Engineer: The target is arsenate reductase from a Paracoccaceae bacterium: MRIYGLKNCDKCRKAKQNYGLNEIIDVRESPLDDTFMEQVIAQFGDSLINRSSTTWRGLSDDQRAQDIVSLLRAYPALMKRPLIQHDDGSLTVGQIGA

The starting nanobody, numbered sequentially along its chain: EVQLVESGGGLVQPGGSLRLSCTTSTSIRNFDIMGWYRQAPGKQRELVASIFYGGITNYADSMKGRFTISRDNARNTVFLEMNNLTTEDTAVYYCNADVDVDDDGYAEYWGQGTQVTVSS

Here is the predicted structure of the unmutated complex.
Amino acid sequence: MRIYGLKNCDKCRKAKQNYGLNEIIDVRESPLDDTFMEQVIAQFGDSLINRSSTTWRGLSDDQRAQDIVSLLRAYPALMKRPLIQHDDGSLTVGQIGA
Amino acid sequence: EVQLVESGGGLVQPGGSLRLSCTTSTSIRNFDIMGWYRQAPGKQRELVASIFYGGITNYADSMKGRFTISRDNARNTVFLEMNNLTTEDTAVYYCNADVDVDDDGYAEYWGQGTQVTVSS
């Protein structure tokens, strides 16, 4: 099981604790590889972009018009989180466990 | 706690230059956006320049070509180089840092400001 997000994210820290994991993979420091990015976007699409974020509010109109891959590569904080790859290979976004 | 400390403000003649510095008490890699805002008396606070985690910069249209935002990650410092200053640039300049902590939540930090006065 792997958690992708930001180390300073409260939900990511809570998910790490609830699942008993050693680390959060910080997507600003360790970007998703191209194959995994394609898989995540194929499943979640446009819903993966957090348009309520301060990062989104800080973008120009031209910056906002980029495709999802370009947005997430340039501004990783736009990715909704935590992104969890479960042991069975399934993906979830925003779930923190119980 | 997180602190932002501006320096480099002061009195300068029209056509002059200043460099503002903003030093943070924590790694600037902890923030998604850092930037400079300014507020002249009787006016709303306005964006001057911003820099994203990845290094991409934005400028307000009236500042393009005159002002440059940059950073030194190792020294936890963000800079604003201001050239060809006019009296219209007179304001308190604020350092800002923002980070999204959740989908709906963010933390926002401000310095106390540094006065820039452009006068003959």

Analyst: Every structure and outcome here is computed, and none is confirmed by experiment.

Engineer: What do Asn30Asp in CDR1 and Asn58Ser in CDR2 do?

Analyst: Together they are predicted to diminish binding. Position 30 loses its backbone hydrogen bond to target Asn8. The shorter Ser58 seems unable to reach far enough to keep asparagine's hydrogen bonds to target Gln63 and the Gly58 backbone.

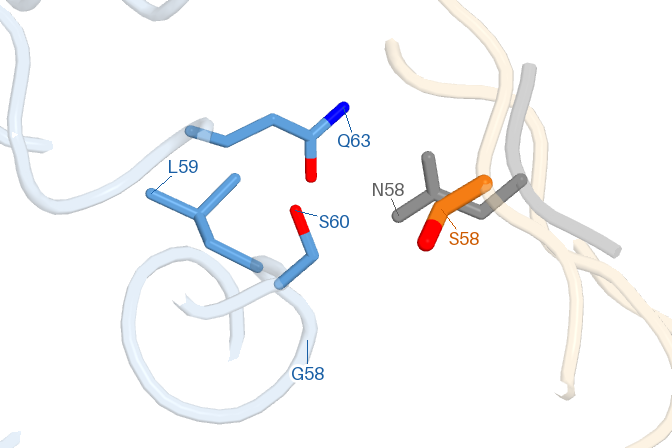
Asn58Ser near target Gly58, Leu59, Ser60 and Gln63, with the old side chain gray, the new orange and target residues blue. Throughout, dashed lines are the polar contacts of just the one model drawn; the discussion ignores those that don't recur across predictions.

Engineer: And Arg29Tyr with Asp98Tyr, in CDR3?

Analyst: Predicted affinity falls below the start's. Tyr98 rests against the target's helical Thr54 without aspartate's hydrogen bond, and position 29 stays peripheral. New hydrogen bonds form in CDR2, but backbone bonds to target Asn8 and Asp10 disappear.

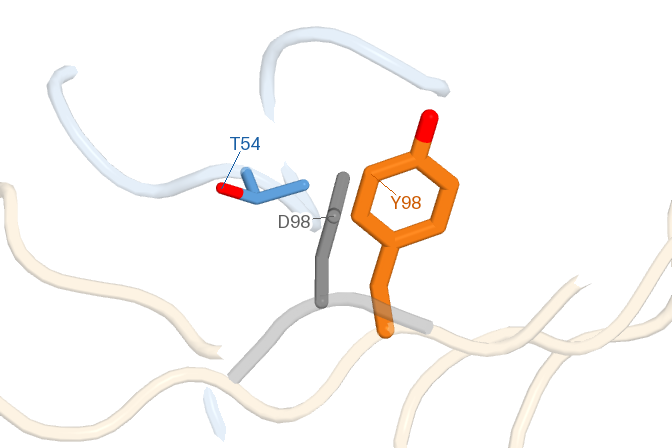
Asp98Tyr beside target Thr54.

Engineer: What about Asn30Tyr and Asp32Gln, both in CDR1?

Analyst: They are expected to hurt. Tyr30 keeps the backbone bond to target Asn8 and adds packing, but neutral Gln32 gives up the salt bridge to target Arg28, a plausible cost. Binder Val101 also loses its backbone bond to target Asp10.

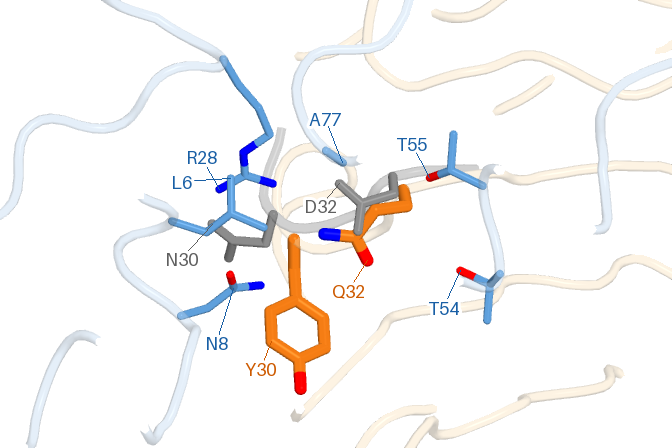
Asp32Gln and Asn30Tyr near target Asn8, Arg28 and Ala77.

Engineer: How about Asn30Glu with Gly105Arg?

Analyst: This mutant is predicted to boost binding and becomes the incumbent. Glu30 only grazes target Asn8, losing the backbone bond. In CDR3, where glycine had no steady contact, Arg105 forms a salt bridge with the target's helical Asp10. That pairing may explain the gain, though neither mutation appears alone.

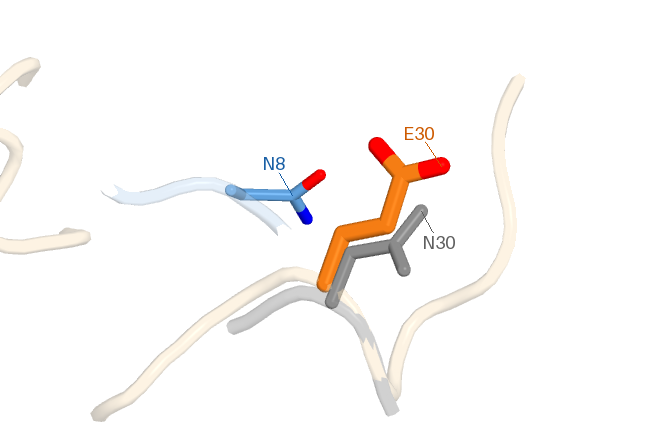
Asn30Glu beside target Asn8.

Engineer: Asp104Gly and Arg105Leu?

Analyst: Against the new incumbent, predicted affinity falls. Position 104 only brushes target Ser52 either way. Uncharged Leu105 cannot keep the bridge to target Asp10, and binder Val101's backbone bond there goes too, suggesting that the arginine is useful.

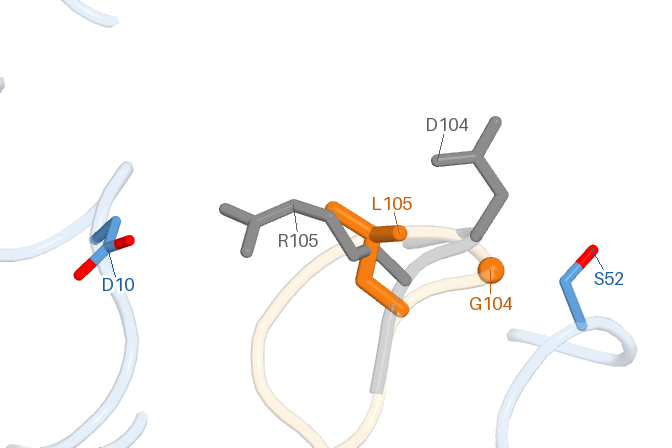
Asp104Gly and Arg105Leu near target Asp10 and Ser52.

Engineer: What happens with Tyr53Glu in CDR2 and Asp102Gly in CDR3?

Analyst: They are expected to hurt badly. No reliable bound arrangement emerges, so only the old contacts offer clues. Binder Tyr53 lies against target Arg28, while Asp102 packs on target Lys11 despite the like charge of nearby Asp10. Either loss could matter.

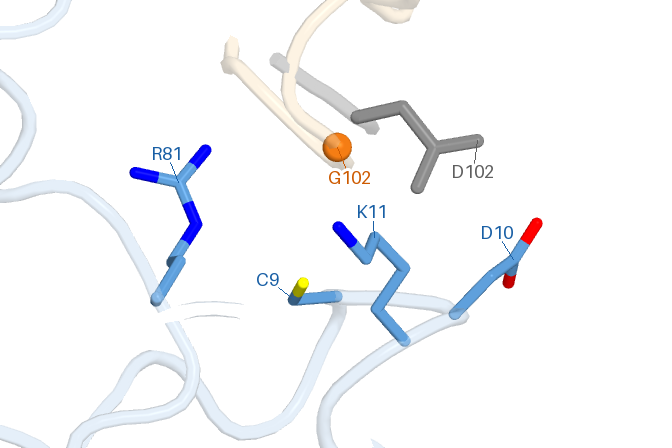
Asp102Gly near target Cys9, Asp10, Lys11 and Arg81.

Engineer: Take Asp102Lys, Tyr106Pro and Ala107Glu together.

Analyst: The trio is predicted to diminish binding. Lys102 leaves the similarly charged target Lys11 and merely grazes Asp10, while binder Arg105 loses its salt bridge. Pro106 still packs on target Thr54, and position 107 has no steady contact before or after.

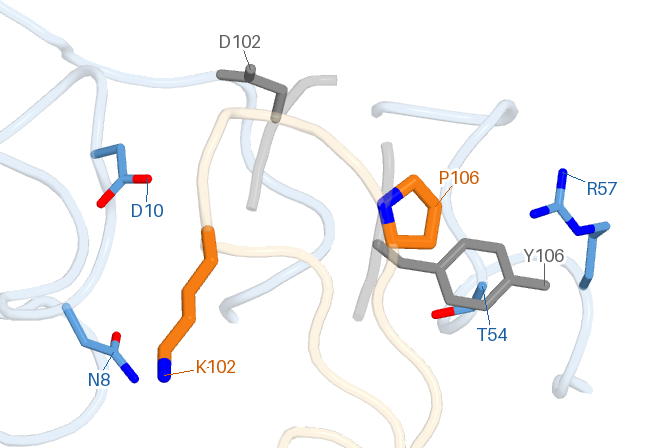
Asp102Lys and Tyr106Pro near target Asp10 and Thr54, with the old binder laid onto the new pose.

Engineer: And Arg29Val with Tyr53Arg?

Analyst: Predicted affinity falls steeply, and the binder cannot be placed with confidence. Arg29 only skims target Arg28, but Tyr53 packs against it. Swapping that ring for another positive charge may cause repulsion.

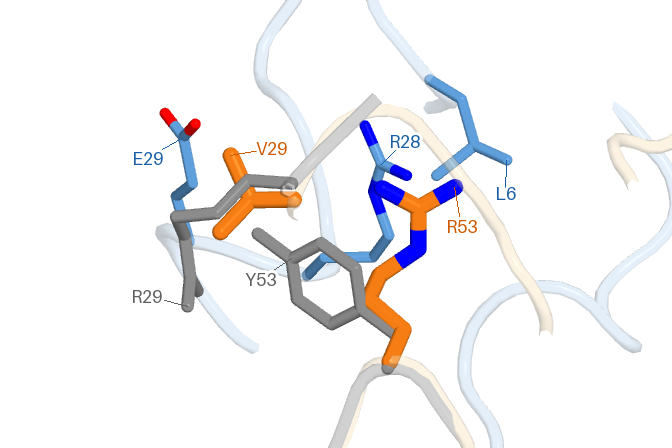
Tyr53Arg and Arg29Val near target Leu6, Arg28 and Glu29, with the mutant laid onto the earlier pose.

Engineer: What of Asp100Pro and Asp103Trp, in CDR3?

Analyst: The pair is expected to hurt greatly, leaving no trustworthy complex. In the incumbent, Asp100 packs on target Ser53 and Thr54 and hydrogen-bonds to the Thr54 backbone, while Asp103 forms a salt bridge with target Lys11. Both carboxylates go, and proline also restricts the loop's shape.

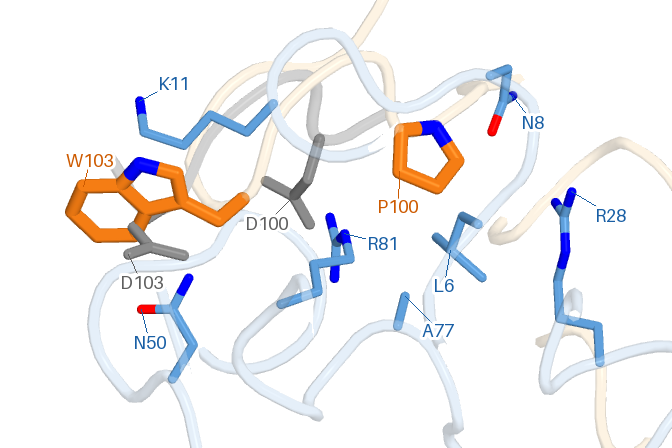
Asp103Trp and Asp100Pro near target Lys11, Asn50 and Arg81.

Engineer: Asp98Ser with Asp104Lys?

Analyst: Predicted affinity is essentially unchanged, so the incumbent stays. Ser98 gives up the hydrogen bond to target Thr54, and Lys104 drifts from target Ser52. Neither aspartate appears essential.

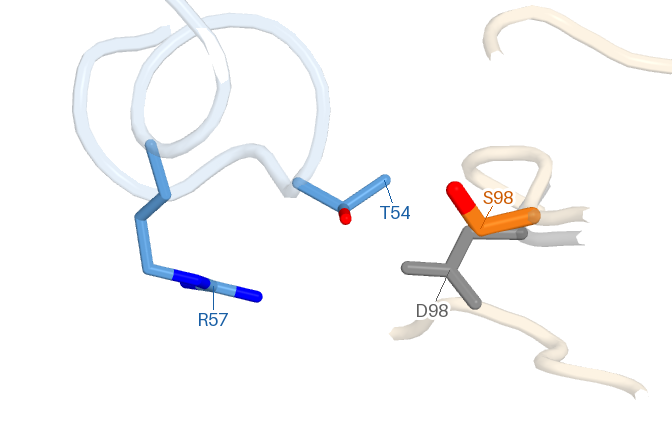
Asp98Ser near target Thr54 and Arg57.

Engineer: How do Asp98Ala, Val99Leu and Asp103Trp fare?

Analyst: Predicted affinity rises, making this the incumbent. Ala98 packs on target Thr54, and Leu99 lightly touches Asn8 and Thr54. Trp103 trades its predecessor's salt bridge for broad packing on target Lys11, Lys80, Val93 and Gly94, plus a hydrogen bond to the Arg81 backbone. Binder Asp102 takes over the bridge to Lys11.

The large ring plausibly suits those long lysine stems and the valine, though the mutations share the credit. Since tryptophan is tolerated here, the proline looks the likelier problem in the earlier Asp100Pro mutant.

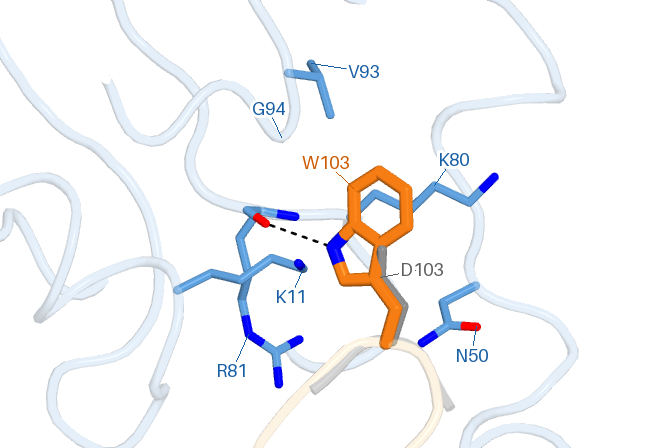
Asp103Trp among target Lys11, Asn50, Lys80, Arg81, Val93 and Gly94.

Engineer: What about Arg29Ile and Asp102Lys?

Analyst: They are predicted to diminish binding sharply, with no dependable placement of the binder. Arg29 makes little contact in the incumbent, whereas Asp102 now pairs with target Lys11. Reversing that charge probably turns attraction into repulsion.

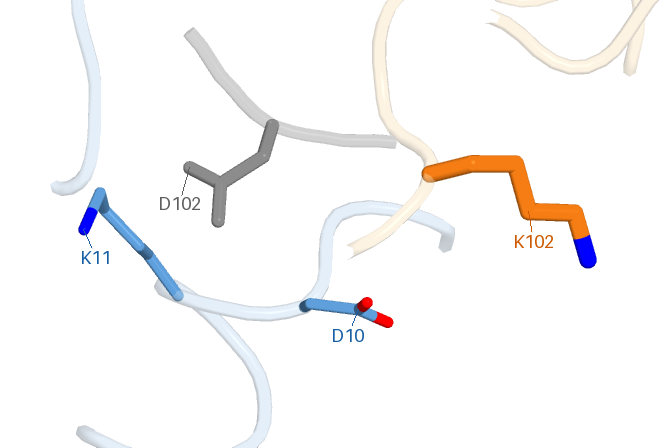
Asp102Lys near target Asp10 and Lys11, with the mutant laid onto the earlier pose.

Engineer: And Asp102Lys with Tyr106Pro?

Analyst: This combination is expected to hurt. The bridge to target Lys11 vanishes, and Pro106 only grazes target Thr54, where tyrosine packed. Binder Trp103 also loses its hold on target Asn50, Lys80 and Arg81, suggesting a shift in CDR3.

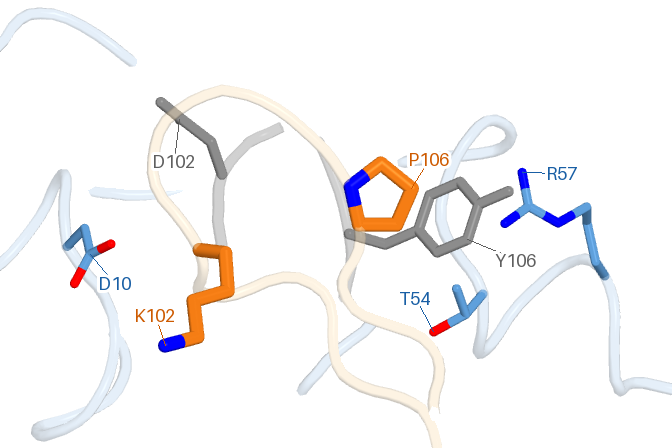
Asp102Lys and Tyr106Pro near target Asp10, Thr54 and Arg57, with the old binder laid onto the new pose.

Engineer: Asp32Ile with Asp102Glu?

Analyst: Predicted affinity falls a long way, and no credible complex forms. Isoleucine cannot replace Asp32's salt bridge to target Arg28. Glu102 keeps the charge that pairs with target Lys11 but adds length, so it could contribute too.

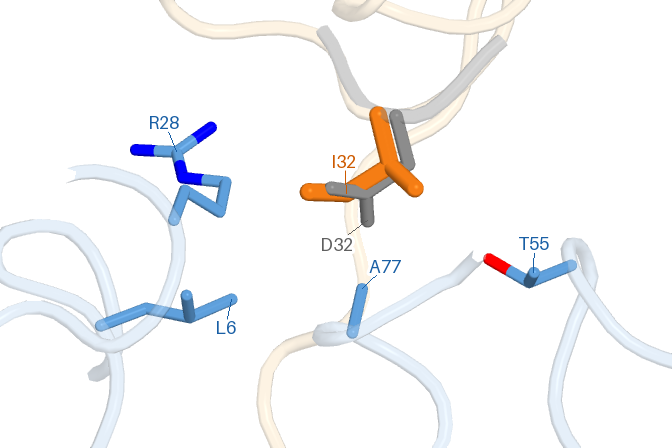
Asp32Ile near target Leu6, Arg28, Thr55 and Ala77.

Engineer: What do Tyr106Trp and Ala107Glu do?

Analyst: They are predicted to boost binding, and the mutant becomes the incumbent. Trp106 keeps tyrosine's packing on target Thr54 and extends to Arg57 on the same helix, a good partner for a broad aromatic ring. Glu107 makes no steady contact, so tryptophan is the likelier contributor, though it is not isolated.

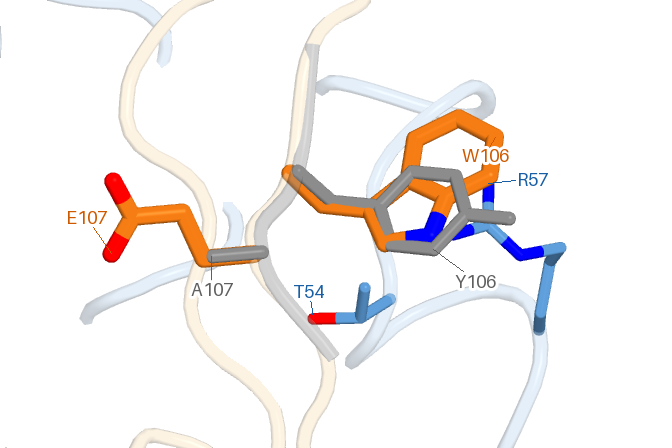
Tyr106Trp and Ala107Glu near target Thr54 and Arg57.

Engineer: And Phe52Tyr in CDR2 with Ala98Phe?

Analyst: They are expected to hurt severely, which the contacts do not readily explain. Tyr52 retains most of phenylalanine's packing and adds hydrogen bonds to the backbone of target Gly58 and Leu59. Phe98 still packs on target Thr54. Bulk at 98 may be unwelcome, as the Tyr98 mutant also fared worse.

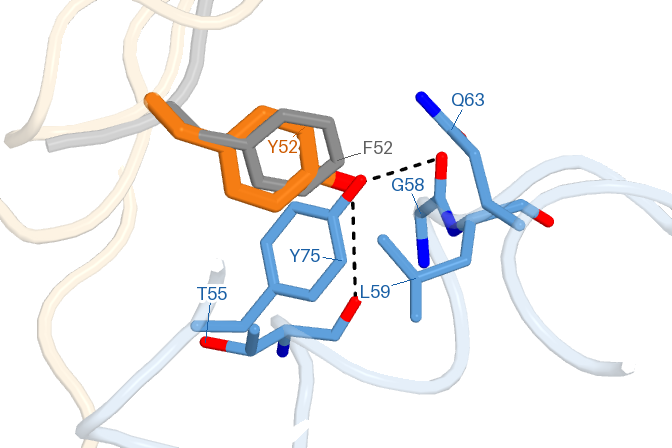
Phe52Tyr among target Thr55, Gly58, Leu59, Gln63 and Tyr75.

Engineer: Which design comes out best?

Analyst: The one carrying Asn30Glu, Asp98Ala, Val99Leu, Asp103Trp, Gly105Arg, Tyr106Trp and Ala107Glu. Its predicted affinity is far above the start's, and its interface is modelled with confidence.

Its sequence is: EVQLVESGGGLVQPGGSLRLSCTTSTSIREFDIMGWYRQAPGKQRELVASIFYGGITNYADSMKGRFTISRDNARNTVFLEMNNLTTEDTAVYYCNAALDVDWDRWEEYWGQGTQVTVSS

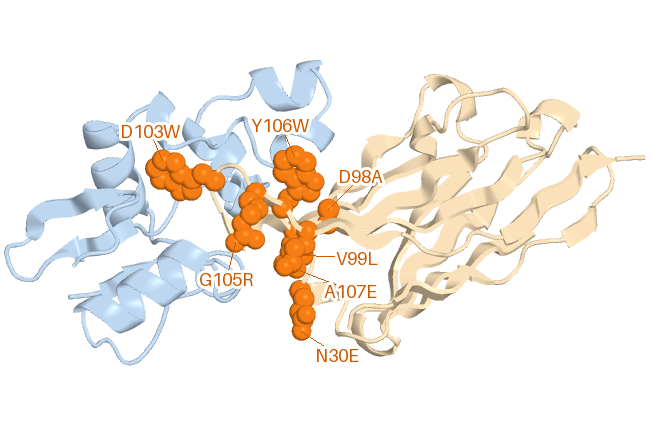
The whole final complex, with the target pale blue, the binder pale orange and side chains that differ from the start as orange spheres.

Engineer: So what does this target want from a binder?

Analyst: The predictions favor matched charges: binder Asp32 against target Arg28, Asp102 against target Lys11, and Arg105 against target Asp10. They also favor aromatic packing, with binder Phe52 on target Thr55, Leu59 and Tyr75, Tyr53 on Arg28, Trp103 among Lys11, Lys80 and Val93, and Trp106 on Thr54 and Arg57. Binder Asn58 and Asp100 supply polar side chains for hydrogen bonds to target Gln63 and Thr54 respectively, and a small residue suits position 98.

They disfavor removing the charge at binder position 32 or 105, lysine at 102, charged replacements for Tyr53, proline at 100 or 106, and aromatics at 98. Because every mutant combines mutations, each single-position preference remains an inference.